Binder design notes: a 69-residue minibinder against 2-isopropylmalate synthase

The target is 2-isopropylmalate synthase from Bacteroidota; the sequence used may be a single domain of it.

Target sequence: MQEVYQEFLKLADRKKVINDEDILLLTGEERAEKKRIKLDHLQVVSGKGVRAVASITLDIAGEKFEATASGNGPVDAGIKALKRIINREMTLQEFLIQAIAKGSDDTGKVHMQVEHQGSVYYGFSGNTDIITASIEAYIDAINKFVD

Starting binder sequence: GSVIKYEVEEGPDPDDITLKAEDDDNLTLPVRIVDEELREAFYSIVEEGIEKGESVIEIFDKFVSYLNQ

A model of the two together, with the target as the first chain:
């Protein structure tokens, strides 16, 4: 499994997704136009012994779309709710979570790889709420192949 | 009954852990956990999840919930 992890890191080393310089280069022209889907609102309710439920609102090209879904946990429910709005064939292939300290400003960085039609797209988000970061990273990947 | 096969592997750096299960998703979860206490919590959550036959996403969601409390 070390080889799989190293291969994931190699893919994440692509210029557009690895560091601030790469992010800045990508956001100057294409990223602003490629942020067609924005996360407007995410609400997740979960508890011991119950399925998680997520309610998501996406802003797609200035129009708002809402969906709800249940899942086996907060992130699963959020992705299922998102898929009810986007309705494209997409498969989460791998994700990497970087956790530093509980309850700090460096709470969570999430990297995701989403497969669509045989191609893999990389997404990233850093957020103090790691559930939100996970959904944002998924959306970031999706924005690379939706029109 | 049916048995889910799990693989939990520590990388060359102990901060790097990979969890995989042969389940419906076949999802690979590499995590980088810098804090030792969080790594111990992750291993405990994984151990519990394996015992209960949970998927990689279910285990991941429990760790995410732990991080957000």
């Amino acid at each position: 499994m070390q080889e799989v992890y190293q291969e994931f890191l190699k893919l994440a080393d692509r210029k557009k997704v690895i560091n601030d310089e790469d992010i800045l280069l990508l956001t100057g022209e294409e990223r602003a136009e490629k942020k067609r889907i924005k996360l407007d609102h995410l609400q997740v309710v979960s508890g011991k012994g119950v399925r998680a439920v997520a309610s998501i609102t996406l802003d797609i090209a200035g129009e708002k779309f809402e969906a709800t879904a249940s899942g086996n946990g907060p992130v699963d429910a959020g992705i299922k709710a998102l898929k009810r709005i986007i309705n494209r064939e997409m498969t989460l292939q791998e994700f990497l979570i970087q956790a530093i300290a509980k309850g700090s400003d460096d709470t969570g960085k999430v990297h995701m790889q989403v497969e669509h039609q045989g191609s893999v797209y990389y997404g990233f988000s850093g957020n103090t709420d790691i559930i939100t970061a996970s959904i944002e990273a998924y959306i970031d990947a999706i924005n690379k192949f939706v029109d | 009954g049916s048995v889910i096969k799990y693989e939990v592997e520590e990388g060359p750096d102990p901060d790097d852990i990979t969890l995989k299960a042969e389940d419906d998703d076949n999802l690979t979860l590499p995590v980088r956990i810098v804090d030792e206490e969080l790594r111990e919590a992750f291993y405990s959550i994984v151990e519990e999840g394996i015992e209960k036959g949970e998927s990689v996403i279910e285990i991941f969601d429990k760790f995410v919930s732990y991080l957000n409390q």

Every structure and every verdict on binding below was computed by structure prediction, and none was measured in the lab.

Round 1 tested L38I on the starting design. Computed binding went down, and the starting design stayed the running best. L38 sits in the binder's first helix, where it rested against the target's A101, a loop residue. The model did not place I38 dependably, so its contacts cannot be read. Both side chains are nonpolar and equal in size, and the contacts do not explain the drop.

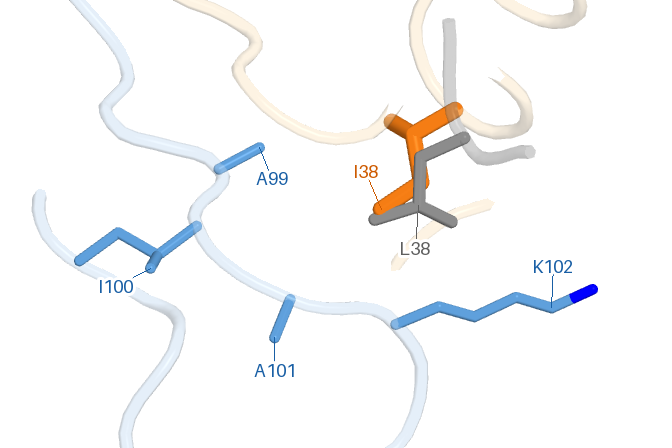
L38I, with the old side chain in gray, the new one in orange and target residues A99, I100, A101 and K102 in blue. Dashes in these pictures mark polar contacts in a single prediction; the text counts only contacts that most of the models share.

Round 2 tested P30I, also on the starting design. The calculation favored it by a wide margin, and I30 was carried forward. Position 30 lies in the binder strand that runs beside the target's strand 92–99. P30 had touched F95 and L96; I30 kept L96 and formed backbone hydrogen bonds with F95 and I97. Elsewhere, F60 gained I130, while V31 lost I97 and V34 lost its backbone bond with A99. A likely reason is that proline's ring limits backbone hydrogen bonding, and isoleucine lifts that limit.

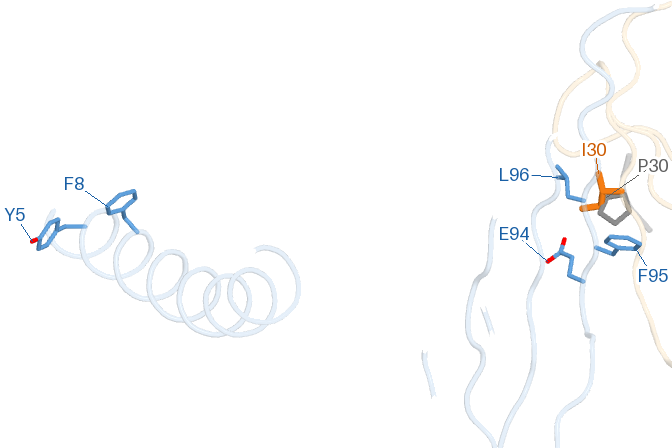
P30I beside target residues Y5, F8, E94, F95 and L96.

Round 3 tested L29T, next door in the same strand. Computed binding went down sharply, so L29 stayed. L29 had set its nonpolar side chain against the target's F95. T29 hardly reached that ring, and the binder shifted in the model. The shift brought Y66 to K102, L67 to A99 and N68 to I130, but F60 lost I130. Threonine is smaller and more polar than leucine, which probably makes it a poor partner for an aromatic ring.

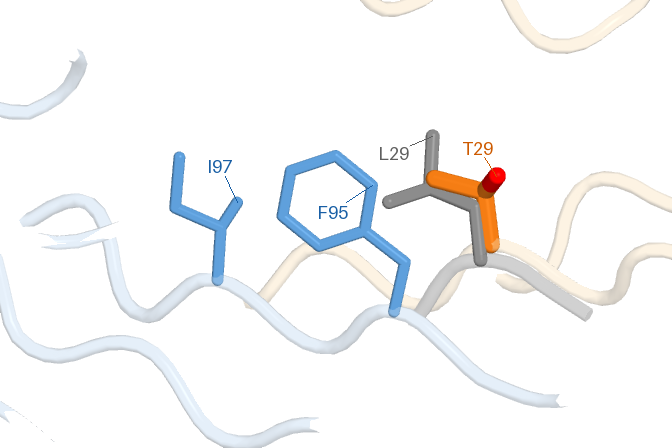
L29T, drawn with target residues F95 and I97.

Round 4 combined L27P + I33L, two loop positions at either end of the binder strand. The pair was favored by the calculation, by a plain margin, and both mutations were carried forward. L27 had touched L92, Q93, E94 and F95; P27 kept all but E94. I33 had made little contact with A99, whereas L33 rested against it. V56, in the second helix, also gained F95. The added nonpolar contact may have helped, but the two mutations were never separated, so neither can take the credit.

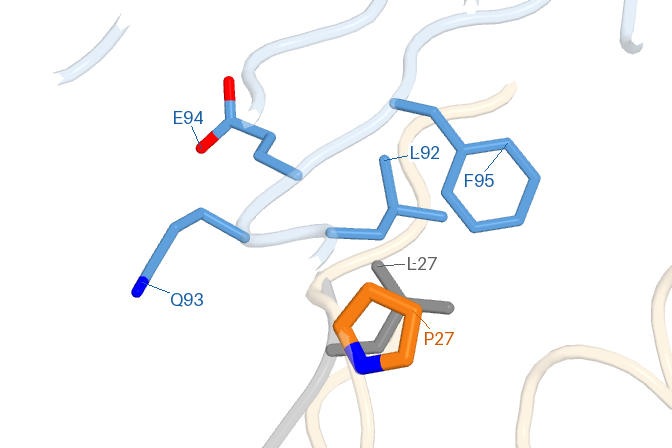
L27P, one of the round's two mutations, with target residues L92, Q93, E94 and F95.

Round 5 combined E58R + F60Q, both in the second helix. Computed binding went down, and the running best was unchanged. E58 had touched N72 and hydrogen-bonded to its side chain; R58 still touched N72 but bonded to its backbone. F60 had covered V75, F95 and I97, and Q60 kept only F95. P27, V56 and I57 all lost F95 too, despite new contacts from V64 to V75 and from N68 to D129 and I130. Polar glutamine among nonpolar neighbors is a plausible cause, though the share owed to E58R is unknown.

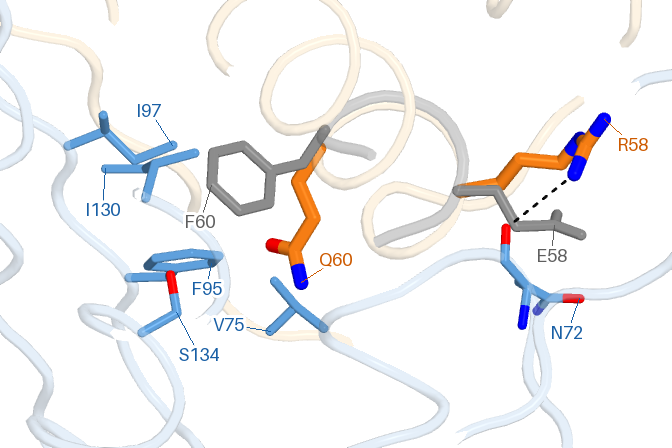
E58R and F60Q, with target residues N72, V75, F95, I97, I130 and S134.

Round 6 tested F60W. It was strongly disfavored by the calculation, and F60 stayed. W60 kept every contact F60 had made, with V75, F95 and I97, and added I100 and I130. Around it, however, R32 lost its backbone bond with A99 and came near the target's R14, which has the same charge, and L33 lost A99. The larger ring system may have crowded the site, pushing neighbors out of place.

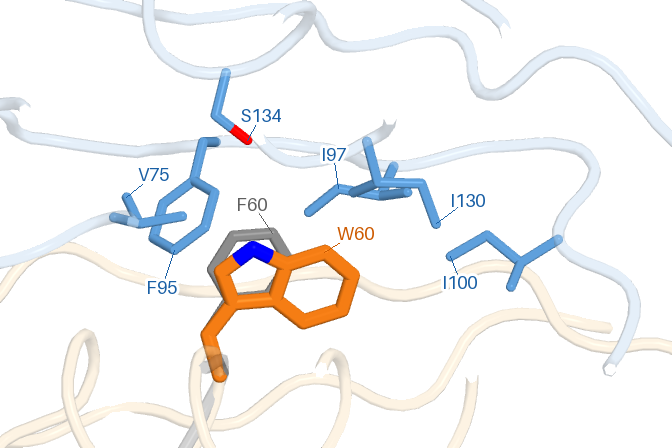
F60W among target residues V75, F95, I97, I100, I130 and S134.

Round 7 tested L29Y. Computed binding went down by a large step, leaving the running best as it was. L29 was still resting against F95. Y29 could not be placed reliably, so there are no new contacts to interpret. Tyrosine is bulkier than leucine and carries a polar hydroxyl, and either feature could be at odds with this spot.

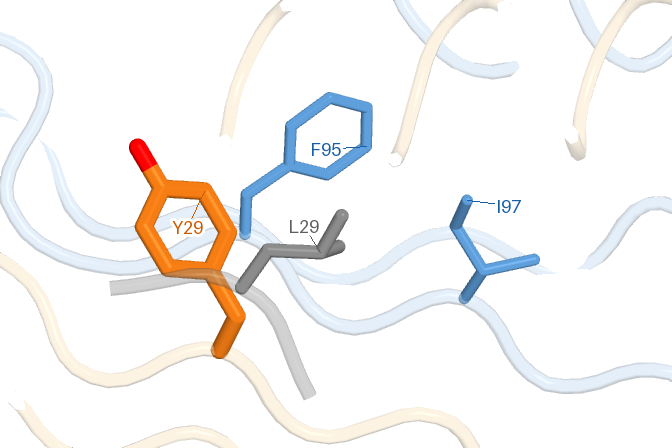
L29Y, with target residues F95 and I97.

Round 8 tested P27I. Computed binding held level, and P27 was kept. In the loop just before the binder strand, P27 touched L92, Q93 and F95. I27 held on to L92 and F95 and gave up Q93. Both side chains are nonpolar and fairly compact, which may be why the exchange made so little difference.

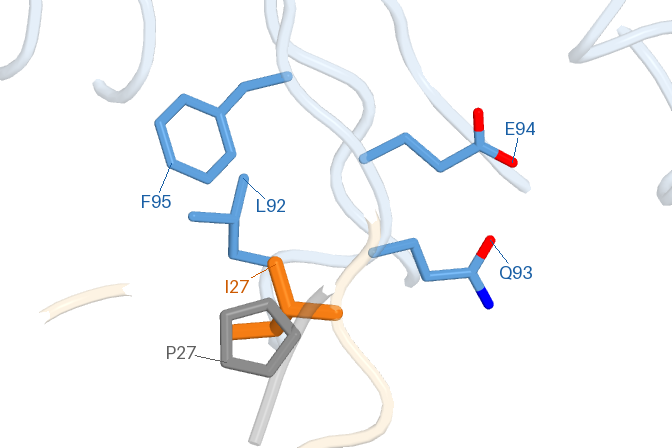
P27I, with target residues L92, Q93, E94 and F95.

Round 9 tested L29F. The calculation disfavored it heavily, and L29 remained. F29 kept the contact with F95 and even gained one with I97, so a count of neighbors would point the wrong way. The aromatic ring is larger than leucine's side chain, and the likeliest reading is that it fitted poorly in the space available.

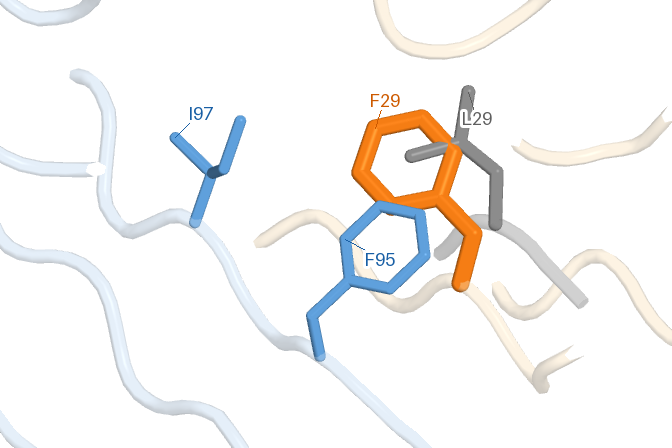
L29F against target residues F95 and I97.

Round 10 tested I57P. Computed binding fell a long way, and the mutation was not carried forward. I57 lies in the second helix, where it touched D76, in a target helix, and F95, in the central strand. P57 held no lasting contact with the target, and the whole binder shifted in the model. Proline is a well-known helix breaker, so a disturbed second helix is a reasonable explanation.

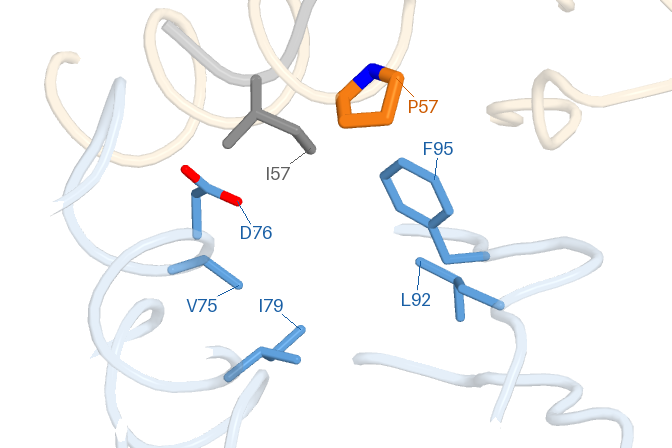
I57P, with target residues V75, D76, I79, L92 and F95.

Round 11 tested R32N. It made no real difference to computed binding, and R32 stayed. R32 is in the binder strand, where its backbone bonded with I97 and A99 and its side chain lay on Q98. N32 kept the I97 bond and the Q98 contact but lost the bond with A99. L33 also left A99, while L33, L38 and L67 all reached I100. These gains and losses may have offset each other.

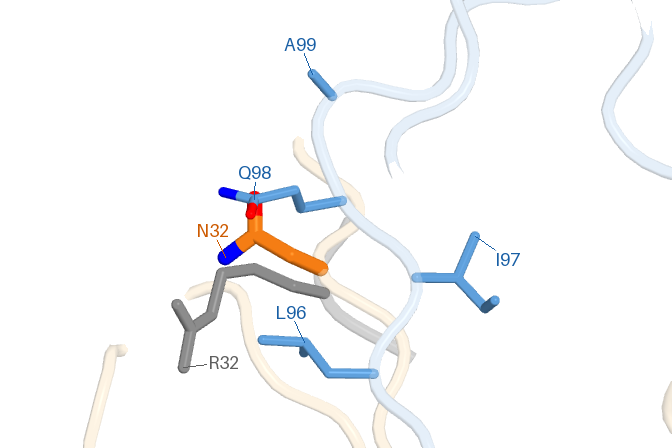
R32N, with target residues L96, I97, Q98 and A99.

Round 12 combined F60Y + D61K, neighbors in the second helix. Computed binding went down steeply, and neither mutation was kept. F60 had covered V75, F95 and I97. D61 had touched G73, P74 and V75, with its side chain hydrogen-bonded to the backbone of V75 and D76. Neither new residue was placed with any certainty, so their contacts are unknown. D61K swaps a negative charge for a positive one, which could undo those bonds, but the round does not show which mutation did the harm.

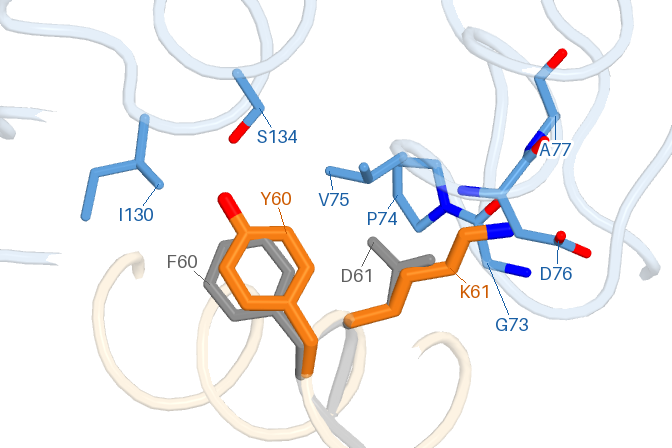
F60Y and D61K laid onto the earlier design's pose, with target residues G73, P74, V75, D76, A77, I130 and S134.

Round 13 tested I57L. Computed binding was essentially unchanged, and I57 was retained. L57 touched the same two target residues as before, D76 and F95. Nearby, V56 lost F95 and V64 lost I130, with no visible cost. Isoleucine and leucine are equally large and both nonpolar, so similar behavior here is unsurprising.

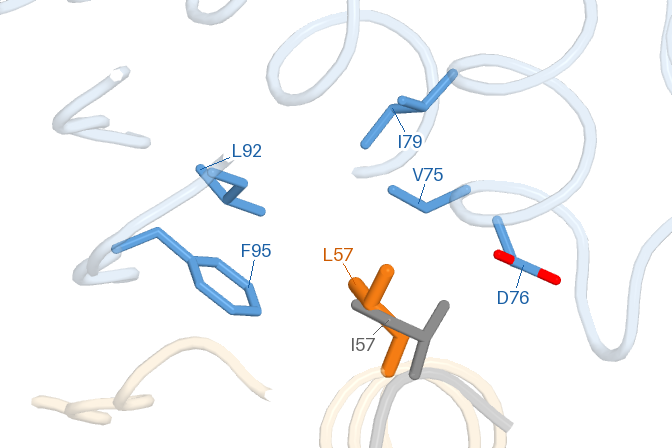
I57L, with target residues V75, D76, I79, L92 and F95.

Round 14 tested D61A. This single mutation was strongly disfavored by the calculation, so D61 stayed. The aspartate had been touching G73, P74 and V75 while its side chain bonded to the backbone of V75 and D76. A61 had no trustworthy position in the model. Even so, alanine's side chain cannot hydrogen-bond, and the loss of those two bonds is the probable cause.

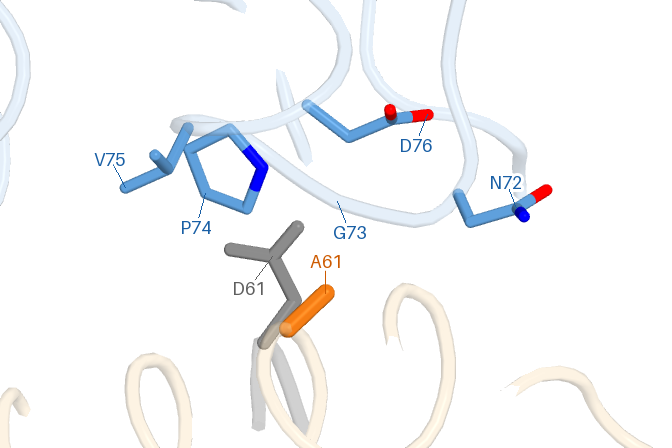
D61A, with target residues N72, G73, P74, V75 and D76.

Round 15 tested P27T. Computed binding went down, and P27 held its place. T27 kept L92 and F95, lost Q93, and added a hydrogen bond from its side chain to the backbone of L92. D25 gained T91, while L33 lost A99. The new bond evidently did not make up for the rest; a polar side chain may simply suit this mostly nonpolar spot less well.

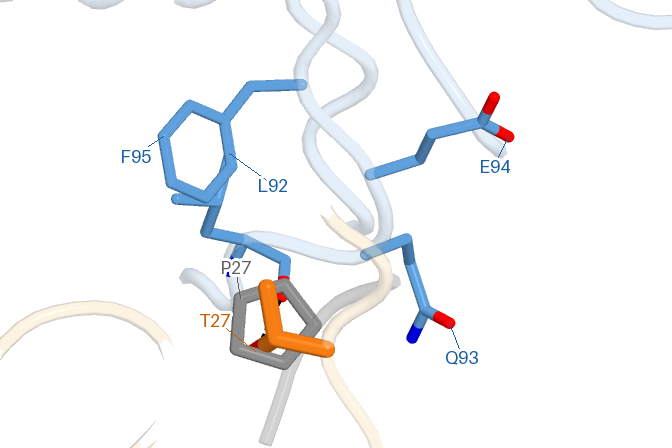
P27T, with target residues L92, Q93, E94 and F95.

Round 16 tested P27F. The calculation disfavored it by a large margin, and the running best did not change. F27 touched L92 and F95 but not Q93. The losses spread to neighbors: T28 left E94, R32 left Q98 and V56 left F95. The bulky ring may have been too large for this position and disturbed the strand beside it.

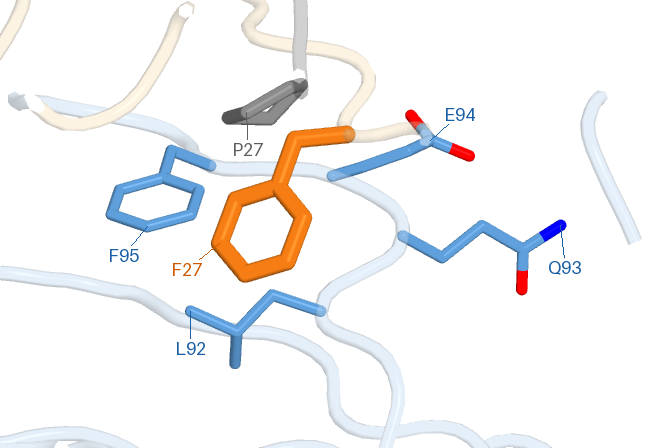
P27F, with target residues L92, Q93, E94 and F95.

Round 17 tested F60A. Computed binding went up by a large step, and A60 was carried forward. On paper the swap looks like a loss: F60 had touched V75, F95 and I97, and A60 touched only F95. P27 and V56 also lost F95, and T28 lost E94. In return, V64 reached V75, R32 reached L96 and L38 reached A99. The small side chain probably relieved crowding between the second helix and the target, letting neighbors settle closer.

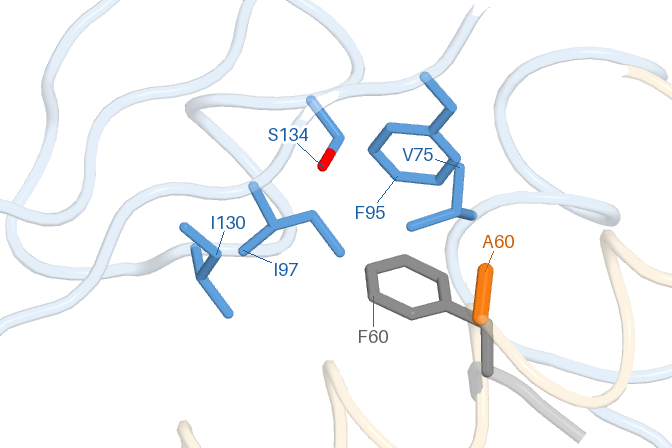
F60A, with target residues V75, F95, I97, I130 and S134.

Round 18 tested F63I, now with A60 in place. Computed binding went down, and F63 stayed. F63, one helical turn on from A60, had rested against I97. I63 scarcely met that residue, and the binder shifted in the model. L33 and L38 both lost A99, and Y66 lost K102. Isoleucine is smaller than phenylalanine, and it may have been too short to hold the contact.

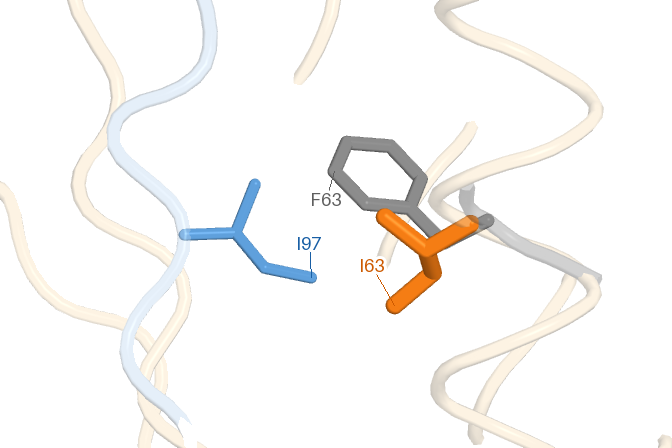
F63I, with target residue I97.

Round 19 tested S65N. Computed binding stayed about where it was, and S65 was kept. S65, in the second helix, had made only slight contact with P74. The longer N65 rested against P74 properly, but N68 lost its side-chain hydrogen bond to the backbone of I130. One modest gain and one loss may have cancelled out.

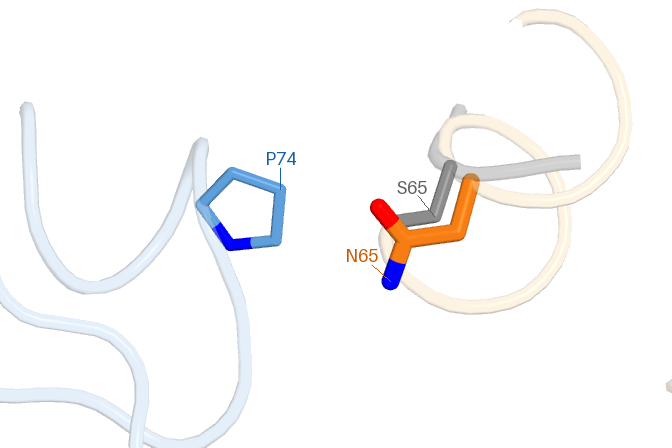
S65N, with target residue P74.

That was the last round. The overall best was the design from round 17, which carries L27P, P30I, I33L and F60A. Its computed binding stood far above that of the starting design, and its interface was modelled with confidence.

Final binder sequence: GSVIKYEVEEGPDPDDITLKAEDDDNPTLIVRLVDEELREAFYSIVEEGIEKGESVIEIADKFVSYLNQ

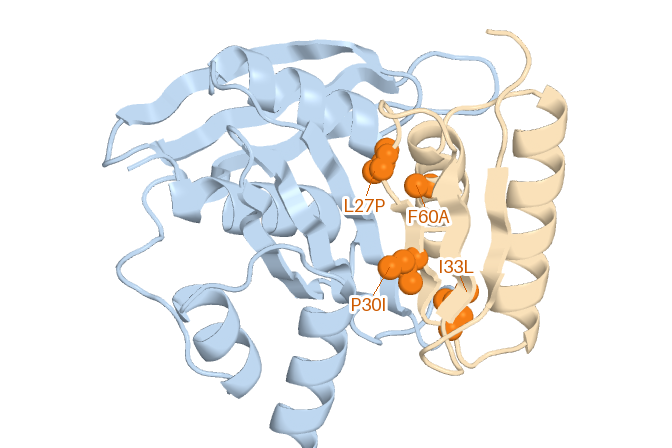
The whole final complex, with the target in pale blue, the binder in pale orange and the side chains that differ from the start as orange spheres.

What this target appears to want is a strand laid along its own strand 92–99, with a helix beside it. In the final model, the backbones of T28, I30 and R32 pair with Q93, F95, I97 and A99. The predictions favor a residue at 30 that leaves the backbone free to bond, as isoleucine did and proline did not. The side chain at 32 seems to matter less, since asparagine did as well as arginine.

Position 29 calls for leucine against F95: threonine, phenylalanine and tyrosine were all heavily disfavored. Position 27 favors a compact nonpolar side chain. Proline and isoleucine came out level, threonine worse and phenylalanine much worse. Leucine at 33 arrived together with P27, so its own value is unproven.

In the second helix, D61 is the clearest requirement, with its side chain bonded to the backbone of V75 and D76. Alanine there was costly, and so was lysine, though lysine was tried only alongside F60Y. Position 60 favors a small residue. Alanine was much better than phenylalanine, and tryptophan much worse; glutamine and tyrosine also did poorly, but each came with a second mutation. Position 57 accepts isoleucine or leucine but not proline, and 63 favors phenylalanine over isoleucine. In the first helix, 38 favors leucine over isoleucine, for reasons the model does not show.

The predictions therefore advise against bulky rings at 27, 29 and 60, proline within the paired strand or the second helix, and any loss of the aspartate at 61. They also warn against judging a mutation by its number of contacts: F29 and W60 gained neighbors and fared badly, while A60 lost them and fared best.